The surface this nanobody covers is a mostly helical patch on a death domain-containing protein from Oncorhynchus, where aromatic side chains lie among charged ones. Every structure and binding effect described here is predicted by computation, not measured.

Target sequence: MDSSMYLYDVPPVLMEKFCKIIDSGDDSLGWRGLAARIVPSWTEVRRAERLEAIGKSPTRELIWSWAQQNKTVGDLVKVLEDMAHGRLLVMS

Starting binder: DVQLQASGGGSVQAGGSLRLSCVASQNIFSGAILGWYRQVPGSQRERVALINDYHSGYAGSVEGRFTISRDNAKNSIYLQMNNLKPEDSAVYYCRARLVEEYWGQGTQVTVSS

Backbone model:
């Protein structure tokens, strides 16, 4: 998958697999870690919590909203790397 | 082998409306990314509206004025274009992406001031 691909163009089957991984992640390696970096509003975090409570994917909604700003796979990879780096710093 | 046929373009005065249609030759909509792009001479083709099984999304310049929809029974997607502006003038292309990518031939939209 090309890092310059827009997130809204990622094949839905592949996006679904990604979303399942992030939705099942804990703390800063899950959708909350993602939200902290791509959505600055507490209101959006609360909306994601409500989606999770009814069995919907918070990650799918967060990614779709962010994708409308023409964000790419490369942009997402950078966020994921920062999430992993931040987790390691906290744990040390 | 999938073919897309776009139609509904034309000339309209600013503030007017048009509805574009795109018919697919096969049922390809489940799991697909469908949408409309537009291009003016000398510019890159730009996203206008997309729709998939979960969401629809719009370029900021058209949000609130354009609506994408689909009719799976007719293998068709539509773009309702309201409150048209001269800057909306372009060739509009429909697109479907599954494993492969398919484009329609385009339909011209011209908005006069």
């Amino acid at each position: 998958m090309d890092s310059s691909m827009y997130l809204y163009d990622v094949p839905p089957v592949l996006m679904e697999k990604f979303c399942k991984i992030i939705d099942s992640g804990d703390d800063s390696l899950g959708w909350r870690g993602l939200a902290a970096r791509i959505v600055p509003s507490w209101t959006e975090v609360r909306r994601a919590e409500r989606l999770e409570a009814i069995g919907k994917s918070p990650t799918r909604e967060l990614i779709w909203s962010w994708a409308q700003q023409n964000k790419t796979v490369g942009d997402l990879v950078k966020v994921l790397e920062d999430m992993a780096h931040g987790r390691l710093l906290v744990m040390s | 082998d999938v073919q897309l046929q776009a139609s509904g373009g034309g000339s309209v005065q600013a503030g007017g409306s048009l509805r574009l249609s795109c018919v697919a030759s096969q049922n390809i909509f489940s799991g697909a990314i469908l949408g409309w792009y537009r291009q003016v001479p000398g510019s890159q083709r730009e996203r206008v509206a997309l729709i998939n099984d979960y969401h629809s999304g719009y370029a900021g310049s058209v949000e609130g004025r354009f609506t994408i929809s689909r009719d799976n029974a007719k293998n068709s997607i539509y773009l309702q274009m309201n409150n048209l502006k001269p800057e909306d003038s372009a060739v509009y292309y429909c697109r479907a992406r599954l494993v492969e990518e398919y484009w329609g031939q385009g339909t011209q939209v011209t908005v006069s001031s």

Numbering is sequential along each chain, with no antibody scheme applied.

## Mutant 1: R95K, R97Y

In the binder's CDR3, Arg95 forms a salt bridge with target Asp9, while Arg97 grazes target Met5 and Asp9. What happens when they become lysine and tyrosine?

Result: The mutant ranks lower than the start and cannot be placed reliably on the target, so contacts offer no explanation.

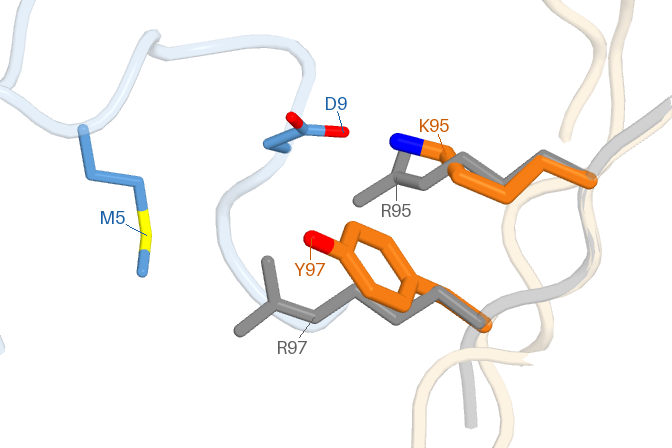
R95K and R97Y on the earlier pose near target Met5 and Asp9, with old side chains gray, new ones orange and target residues blue. These views use one predicted model apiece and draw its polar contacts as dashes; the text counts only contacts that most of the models share.

## Mutant 2: G31T, H55V

CDR1's Gly31 brushes target Pro12. CDR2's His55 lies against target Arg60, Glu61 and Trp64 and hydrogen-bonds to Glu61. How do threonine and valine fare?

Result: The pair is predicted to be very harmful, and its placement is uncertain. Valine cannot make histidine's hydrogen bond, but either swap could be responsible.

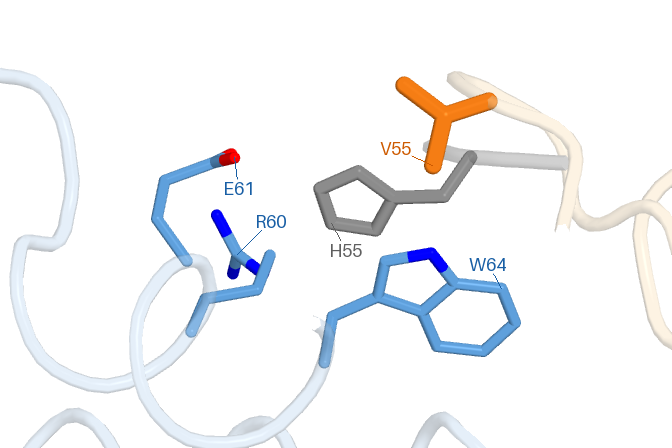
H55V on the earlier pose, beside target Arg60, Glu61 and Trp64.

## Mutant 3: I33T

Ile33 in CDR1 rests against target Asp9 and Pro12. What does a smaller, polar threonine do?

Result: This mutant ranks higher and becomes the running best. Thr33 meets target Tyr8 and hydrogen-bonds to its backbone, while binder Arg47 trades a bond to Tyr8 for one to the backbone of target Gln68. A hydroxyl may suit this partly polar spot better than hydrocarbon.

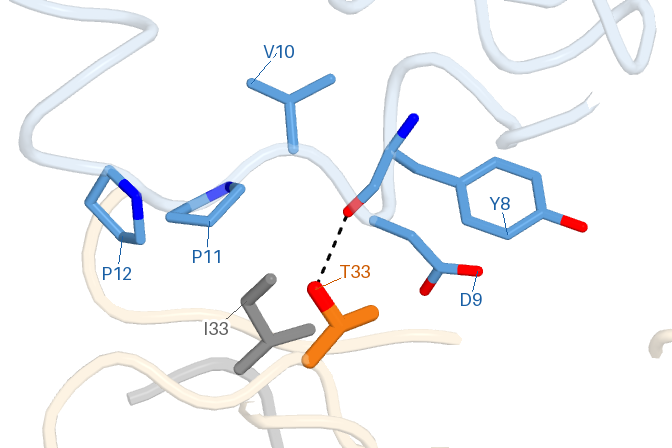
I33T beside target residues Tyr8 through Pro12.

## Mutant 4: L50T, G57I

In CDR2, Leu50 sits against target Tyr8 and Trp64, and Gly57 skims target Trp64 and Gln68. What follows from threonine and isoleucine here?

Result: By the score, the mutant is far inferior, with no dependable pose. Threonine may cover the aromatic rings poorly, though its effect is not isolated.

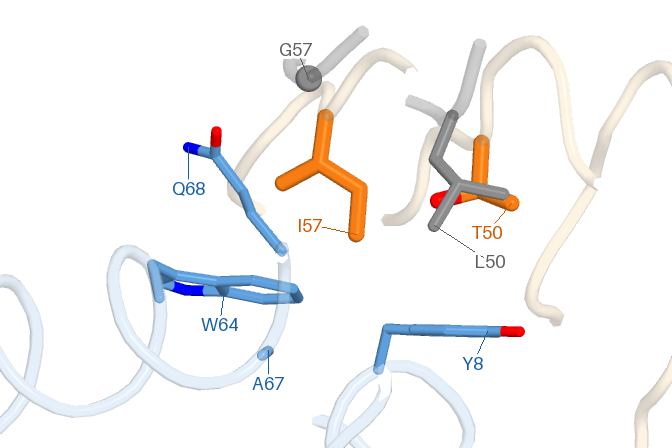
L50T and G57I with target Tyr8, Trp64 and Gln68.

## Mutant 5: L50W, Y54E

Binder Leu50 contacts target Tyr8 and Trp64, and CDR2's Tyr54 leans on target Arg60. How do tryptophan and glutamate compare?

Result: They are computed to be strongly unfavorable, leaving the pose unresolved. Tryptophan's bulk might outweigh any attraction between glutamate and Arg60.

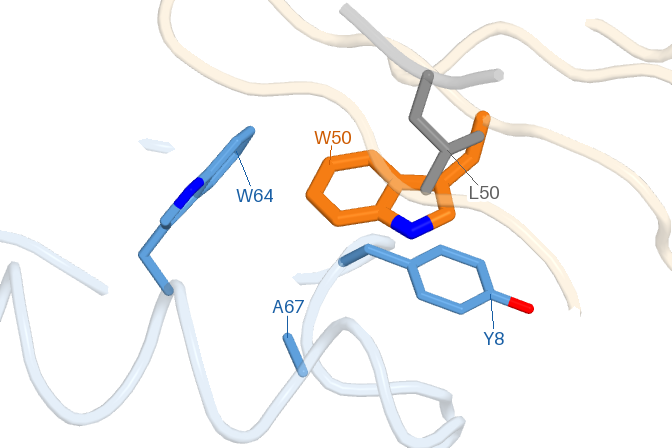
L50W with target Tyr8, Trp64 and Ala67.

## Mutant 6: R95N, R97M

Binder Arg95 pairs with the charge of target Asp9, which binder Arg97 also touches. What if neutral asparagine and methionine replace them?

Result: The mutant ranks lower. Asn95 has no stable partner, Met97 meets target Pro11 and Pro12, and binder Thr33 leaves target Tyr8. A new hydrogen bond from binder Tyr37 to Asp9 apparently does not offset the losses.

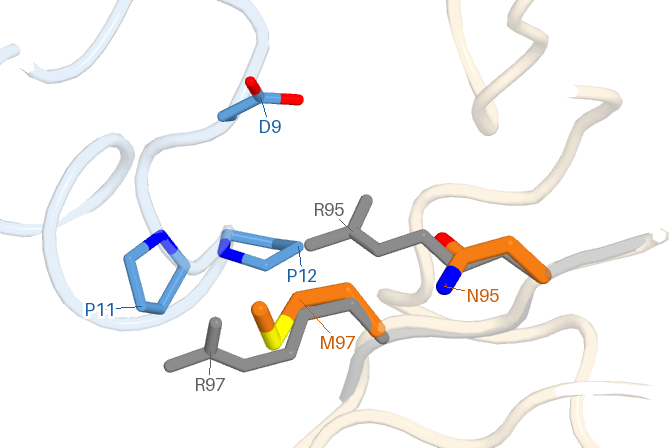
R95N and R97M near target Asp9, Pro11 and Pro12, with the old binder laid onto the new pose.

## Mutant 7: A32S, N52M

CDR1's Ala32 has no lasting target contact, whereas CDR2's Asn52 touches target Trp64. What do serine and methionine bring?

Result: The design ranks much lower. Without a trustworthy pose, the cause remains open.

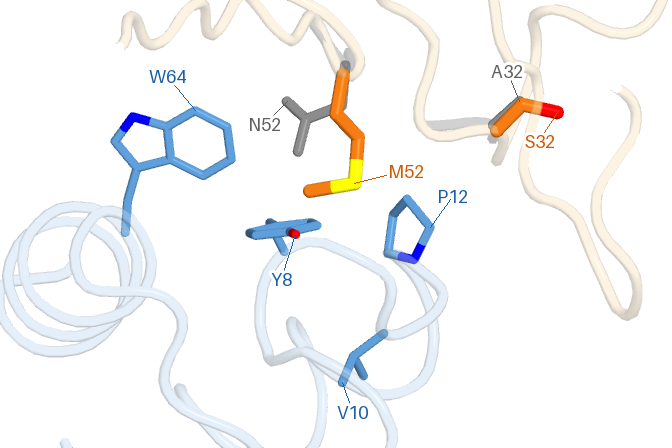
A32S and N52M on the earlier pose, near target Tyr8, Pro12 and Trp64.

## Mutant 8: H55V

Binder His55 contacts target Arg60, Glu61 and Trp64. What does valine do as a single swap?

Result: It is predicted to be harmful. Val55 still meets Arg60 and Trp64 but loses Glu61, and neighboring contacts rearrange. The missing hydrogen bond is a plausible cause, and the steeper fall of mutant 2 suggests G31T added its own cost there.

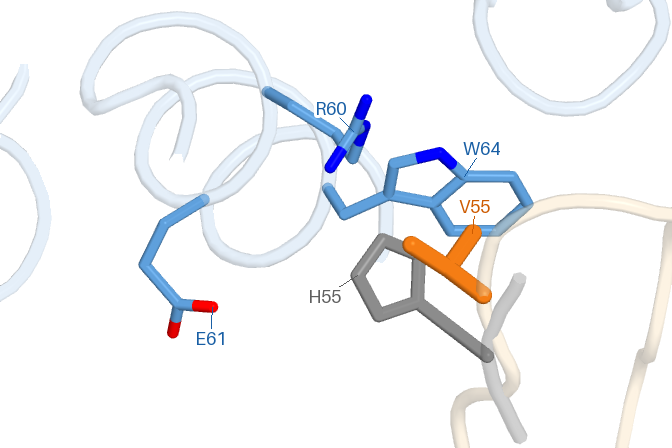
H55V with target Arg60, Glu61 and Trp64.

## Mutant 9: H55Y

How does tyrosine, with its larger ring, compare with binder His55 against target Arg60, Glu61 and Trp64?

Result: Tyrosine is inferior by the score. It touches all three but lacks the hydrogen bond to Glu61, suggesting that histidine's well-placed ring nitrogen matters beyond packing.

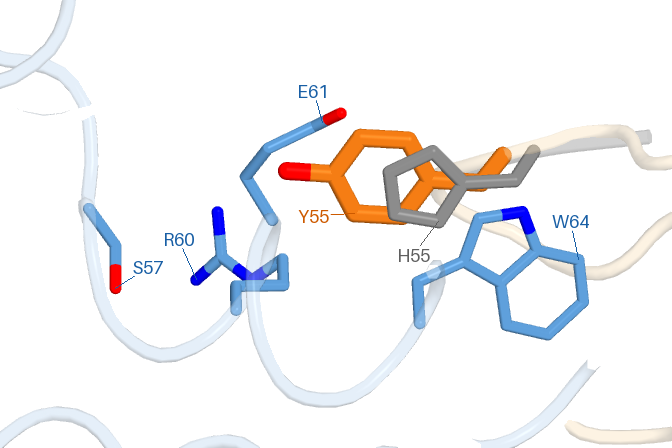
H55Y with target Ser57, Arg60, Glu61 and Trp64.

## Mutant 10: N52M, G57I

Binder Asn52 rests on target Trp64, and binder Gly57 just reaches target Trp64 and Gln68. What happens with hydrophobic side chains at both?

Result: The combination is computed to be unfavorable. Met52 keeps Trp64, and Ile57 contacts target Tyr8, Trp64 and Gln68, but the pose shifts and binder Thr33 and Arg47 lose bonds to the target backbone. The added bulk may displace the binder.

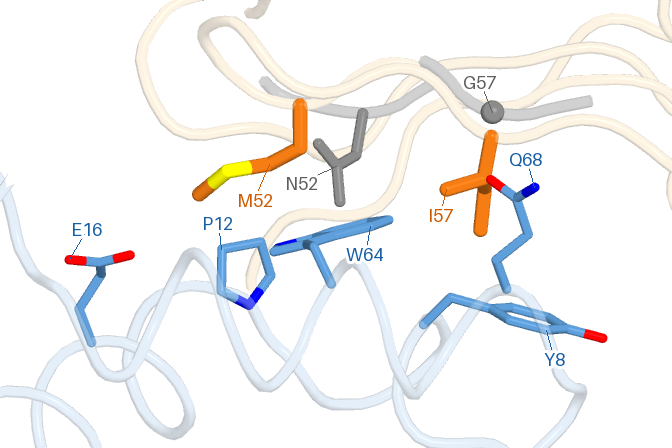
N52M and G57I with target Tyr8, Trp64 and Gln68.

## Mutant 11: L50F, S56Y

Binder Leu50 lies against target Tyr8 and Trp64, and CDR2's Ser56 makes a backbone hydrogen bond to Trp64. How do two aromatic replacements fare?

Result: They rank far lower. Phe50 keeps only Trp64, while Tyr56 loses the bond and merely grazes target Gln68. The rings may be too large to seat here.

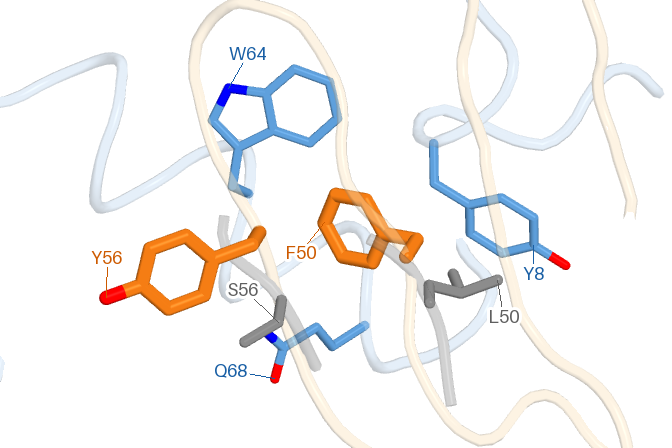
L50F and S56Y with target Tyr8, Trp64 and Gln68.

## Mutant 12: A32S, V99D

Neither binder Ala32 nor CDR3's Val99 consistently touches the target. What do serine and aspartate change?

Result: The ranking is about level, and the swaps are not kept. Neither new residue engages the target, which probably explains it. This also points toward N52M as the difficulty in mutant 7.

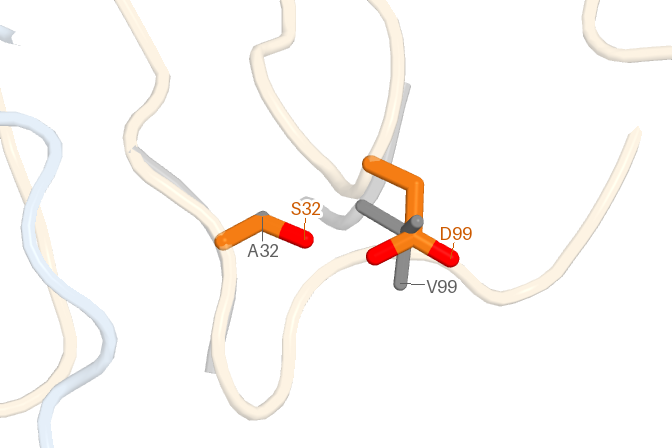
A32S and V99D, with no target residue close enough to draw.

## Mutant 13: L50V, Y58Q

Binder Leu50 meets target Tyr8 and Trp64, while CDR2's Tyr58 brushes target Gln68. What comes of valine and glutamine?

Result: The pair is predicted to be harmless but is not carried forward. Both positions keep their contacts, so a smaller aliphatic residue seems sufficient at 50.

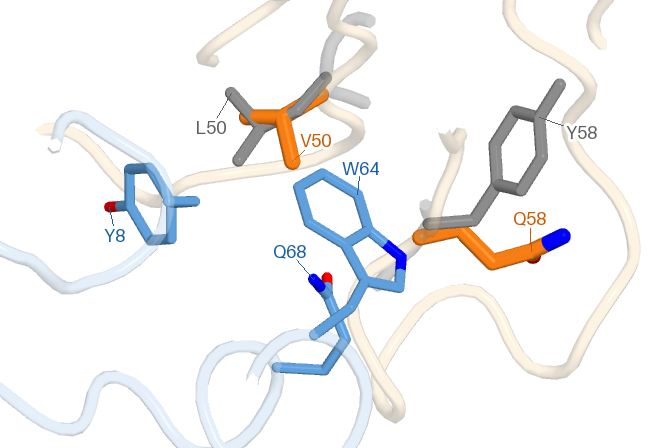
L50V and Y58Q with target Tyr8, Trp64 and Gln68.

## Mutant 14: S56V

Binder Ser56 bonds to target Trp64 through its backbone. What is the effect of valine?

Result: The mutant ranks about the same, and the running best stands. The bond survives, as it needs no particular side chain. Binder Tyr37 gains a bond to target Asp9, perhaps balancing those lost by binder Thr33 and Arg47.

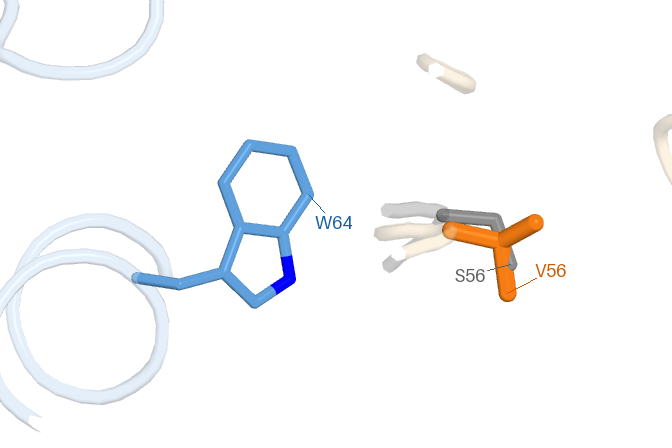
S56V beside target Trp64.

## Mutant 15: L50F, S56G

Binder Leu50 touches target Tyr8 and Trp64, and binder Ser56 bonds to the latter. What if they become phenylalanine and glycine?

Result: This is computed to be highly unfavorable, and no reliable pose emerges. Every mutant with an aromatic residue at 50 falls sharply, suggesting crowding, though each carries a second swap.

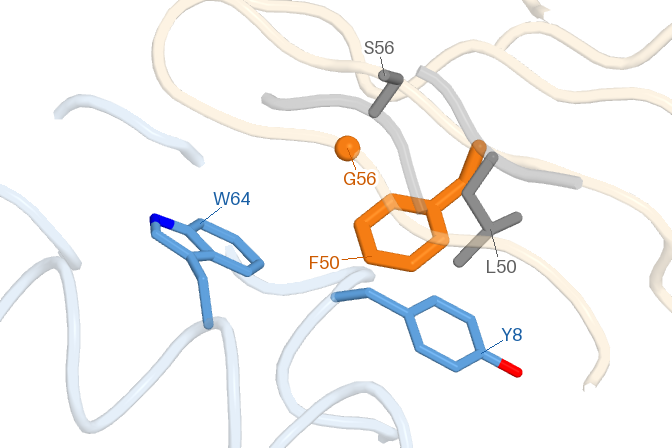
L50F and S56G with target Tyr8 and Trp64.

## Mutant 16: N52F, R95L

Binder Asn52 contacts target Trp64, and binder Arg95 forms the salt bridge to target Asp9. How do phenylalanine and leucine perform?

Result: Superior by the score, this becomes the running best. In a shifted pose, Phe52 spans target Pro12, Glu16, Arg60 and Trp64, while Leu95 has no regular contact. Binder Tyr37 hydrogen-bonds to Asp9, binder Arg97 forms a salt bridge with it, and binder Asp53 pairs with Arg60. Binder Thr33 and Arg47 lose their bonds to the target backbone. The broad ring plausibly fills a hollow while other residues satisfy Asp9, but neither swap is tested alone.

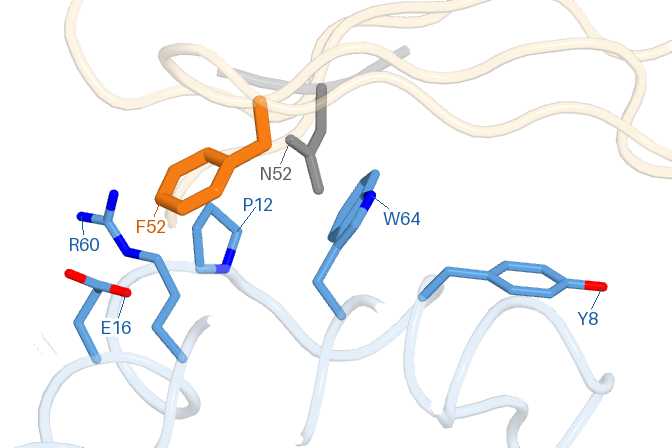
N52F among target Tyr8, Pro12, Glu16, Arg60 and Trp64.

## Mutant 17: S56T, R97N

Binder Ser56 retains its bond to target Trp64. Binder Arg97 now lies along target Asp9, Pro11 and Pro12, engaging both the charge and the backbone of Asp9. What do threonine and asparagine do?

Result: Together they are predicted to be helpful, and both join the running best. Thr56 keeps the Trp64 bond, Asn97 keeps only the bond to Asp9's backbone, and binder Leu98 gains a backbone-to-backbone hydrogen bond with target Val13. A shorter residue at 97 may let CDR3 settle closer, although the credit cannot be divided.

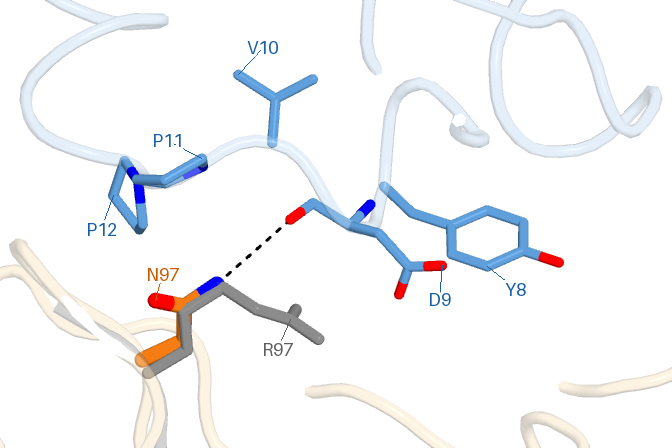
R97N beside target residues Tyr8 through Pro12.

## Mutant 18: G31I, T33F

Binder Gly31 lightly touches target Pro12, and binder Thr33 now only skims target Tyr8 and Pro12. How do isoleucine and phenylalanine fare?

Result: The mutant ranks far lower, with no credible placement, and is dropped. CDR1 may lack room for such bulk.

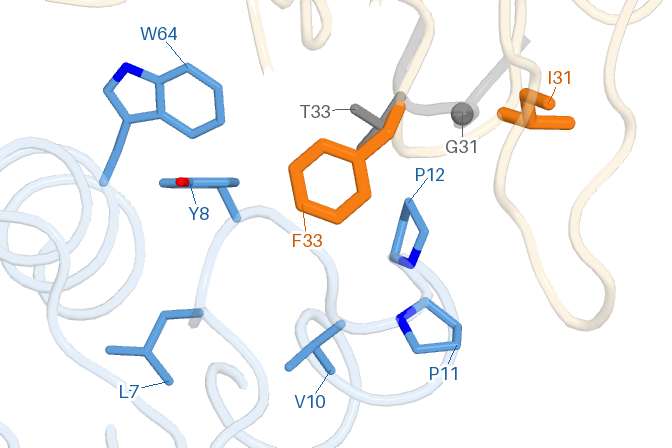
G31I and T33F on the earlier pose, near target Tyr8, Pro12 and Trp64.

## What the target wants

The overall best is mutant 17, carrying I33T, N52F, S56T, R95L and R97N. It ranks far higher than the start, and its interface is predicted with confidence.

Final binder: DVQLQASGGGSVQAGGSLRLSCVASQNIFSGATLGWYRQVPGSQRERVALIFDYHTGYAGSVEGRFTISRDNAKNSIYLQMNNLKPEDSAVYYCLANLVEEYWGQGTQVTVSS

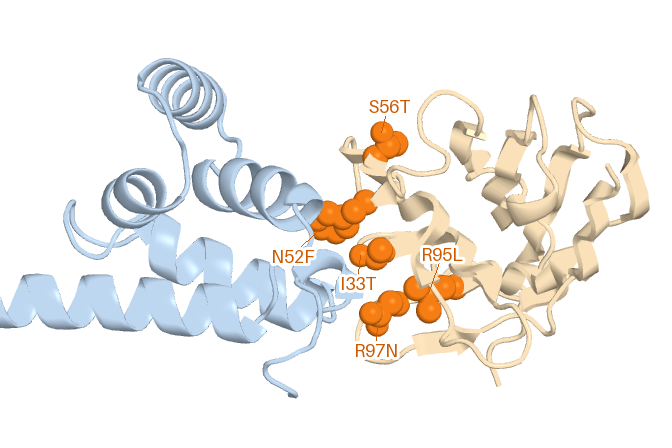
The final complex, with the target pale blue, the binder pale orange and side chains that differ from the start as orange spheres.

The predictions favor an interface centered on CDR2. They prefer a modest aliphatic residue at binder position 50 against target Tyr8, phenylalanine at 52 (tested with Leu95) between target Pro12 and Trp64, and histidine at 55 bonding to target Glu61. Binder Asp53 complements target Arg60, and binder Tyr54 meets target Lys56 and Glu61. Position 56 bonds to Trp64 through its backbone and accepts serine, threonine or valine.

Around this core, the binder's framework residues Tyr37 and Arg47 hydrogen-bond to target Asp9 and Gln68, respectively. In CDR3, Asn97 holds the backbone of Asp9 with no salt bridge needed, while Leu98 and Val99 cover target Val13.

The predictions disfavor valine or tyrosine at binder position 55. On the less certain evidence of paired swaps, they also argue against aromatic residues or threonine at 50, methionine at 52, and added bulk at 31, 33 or 57.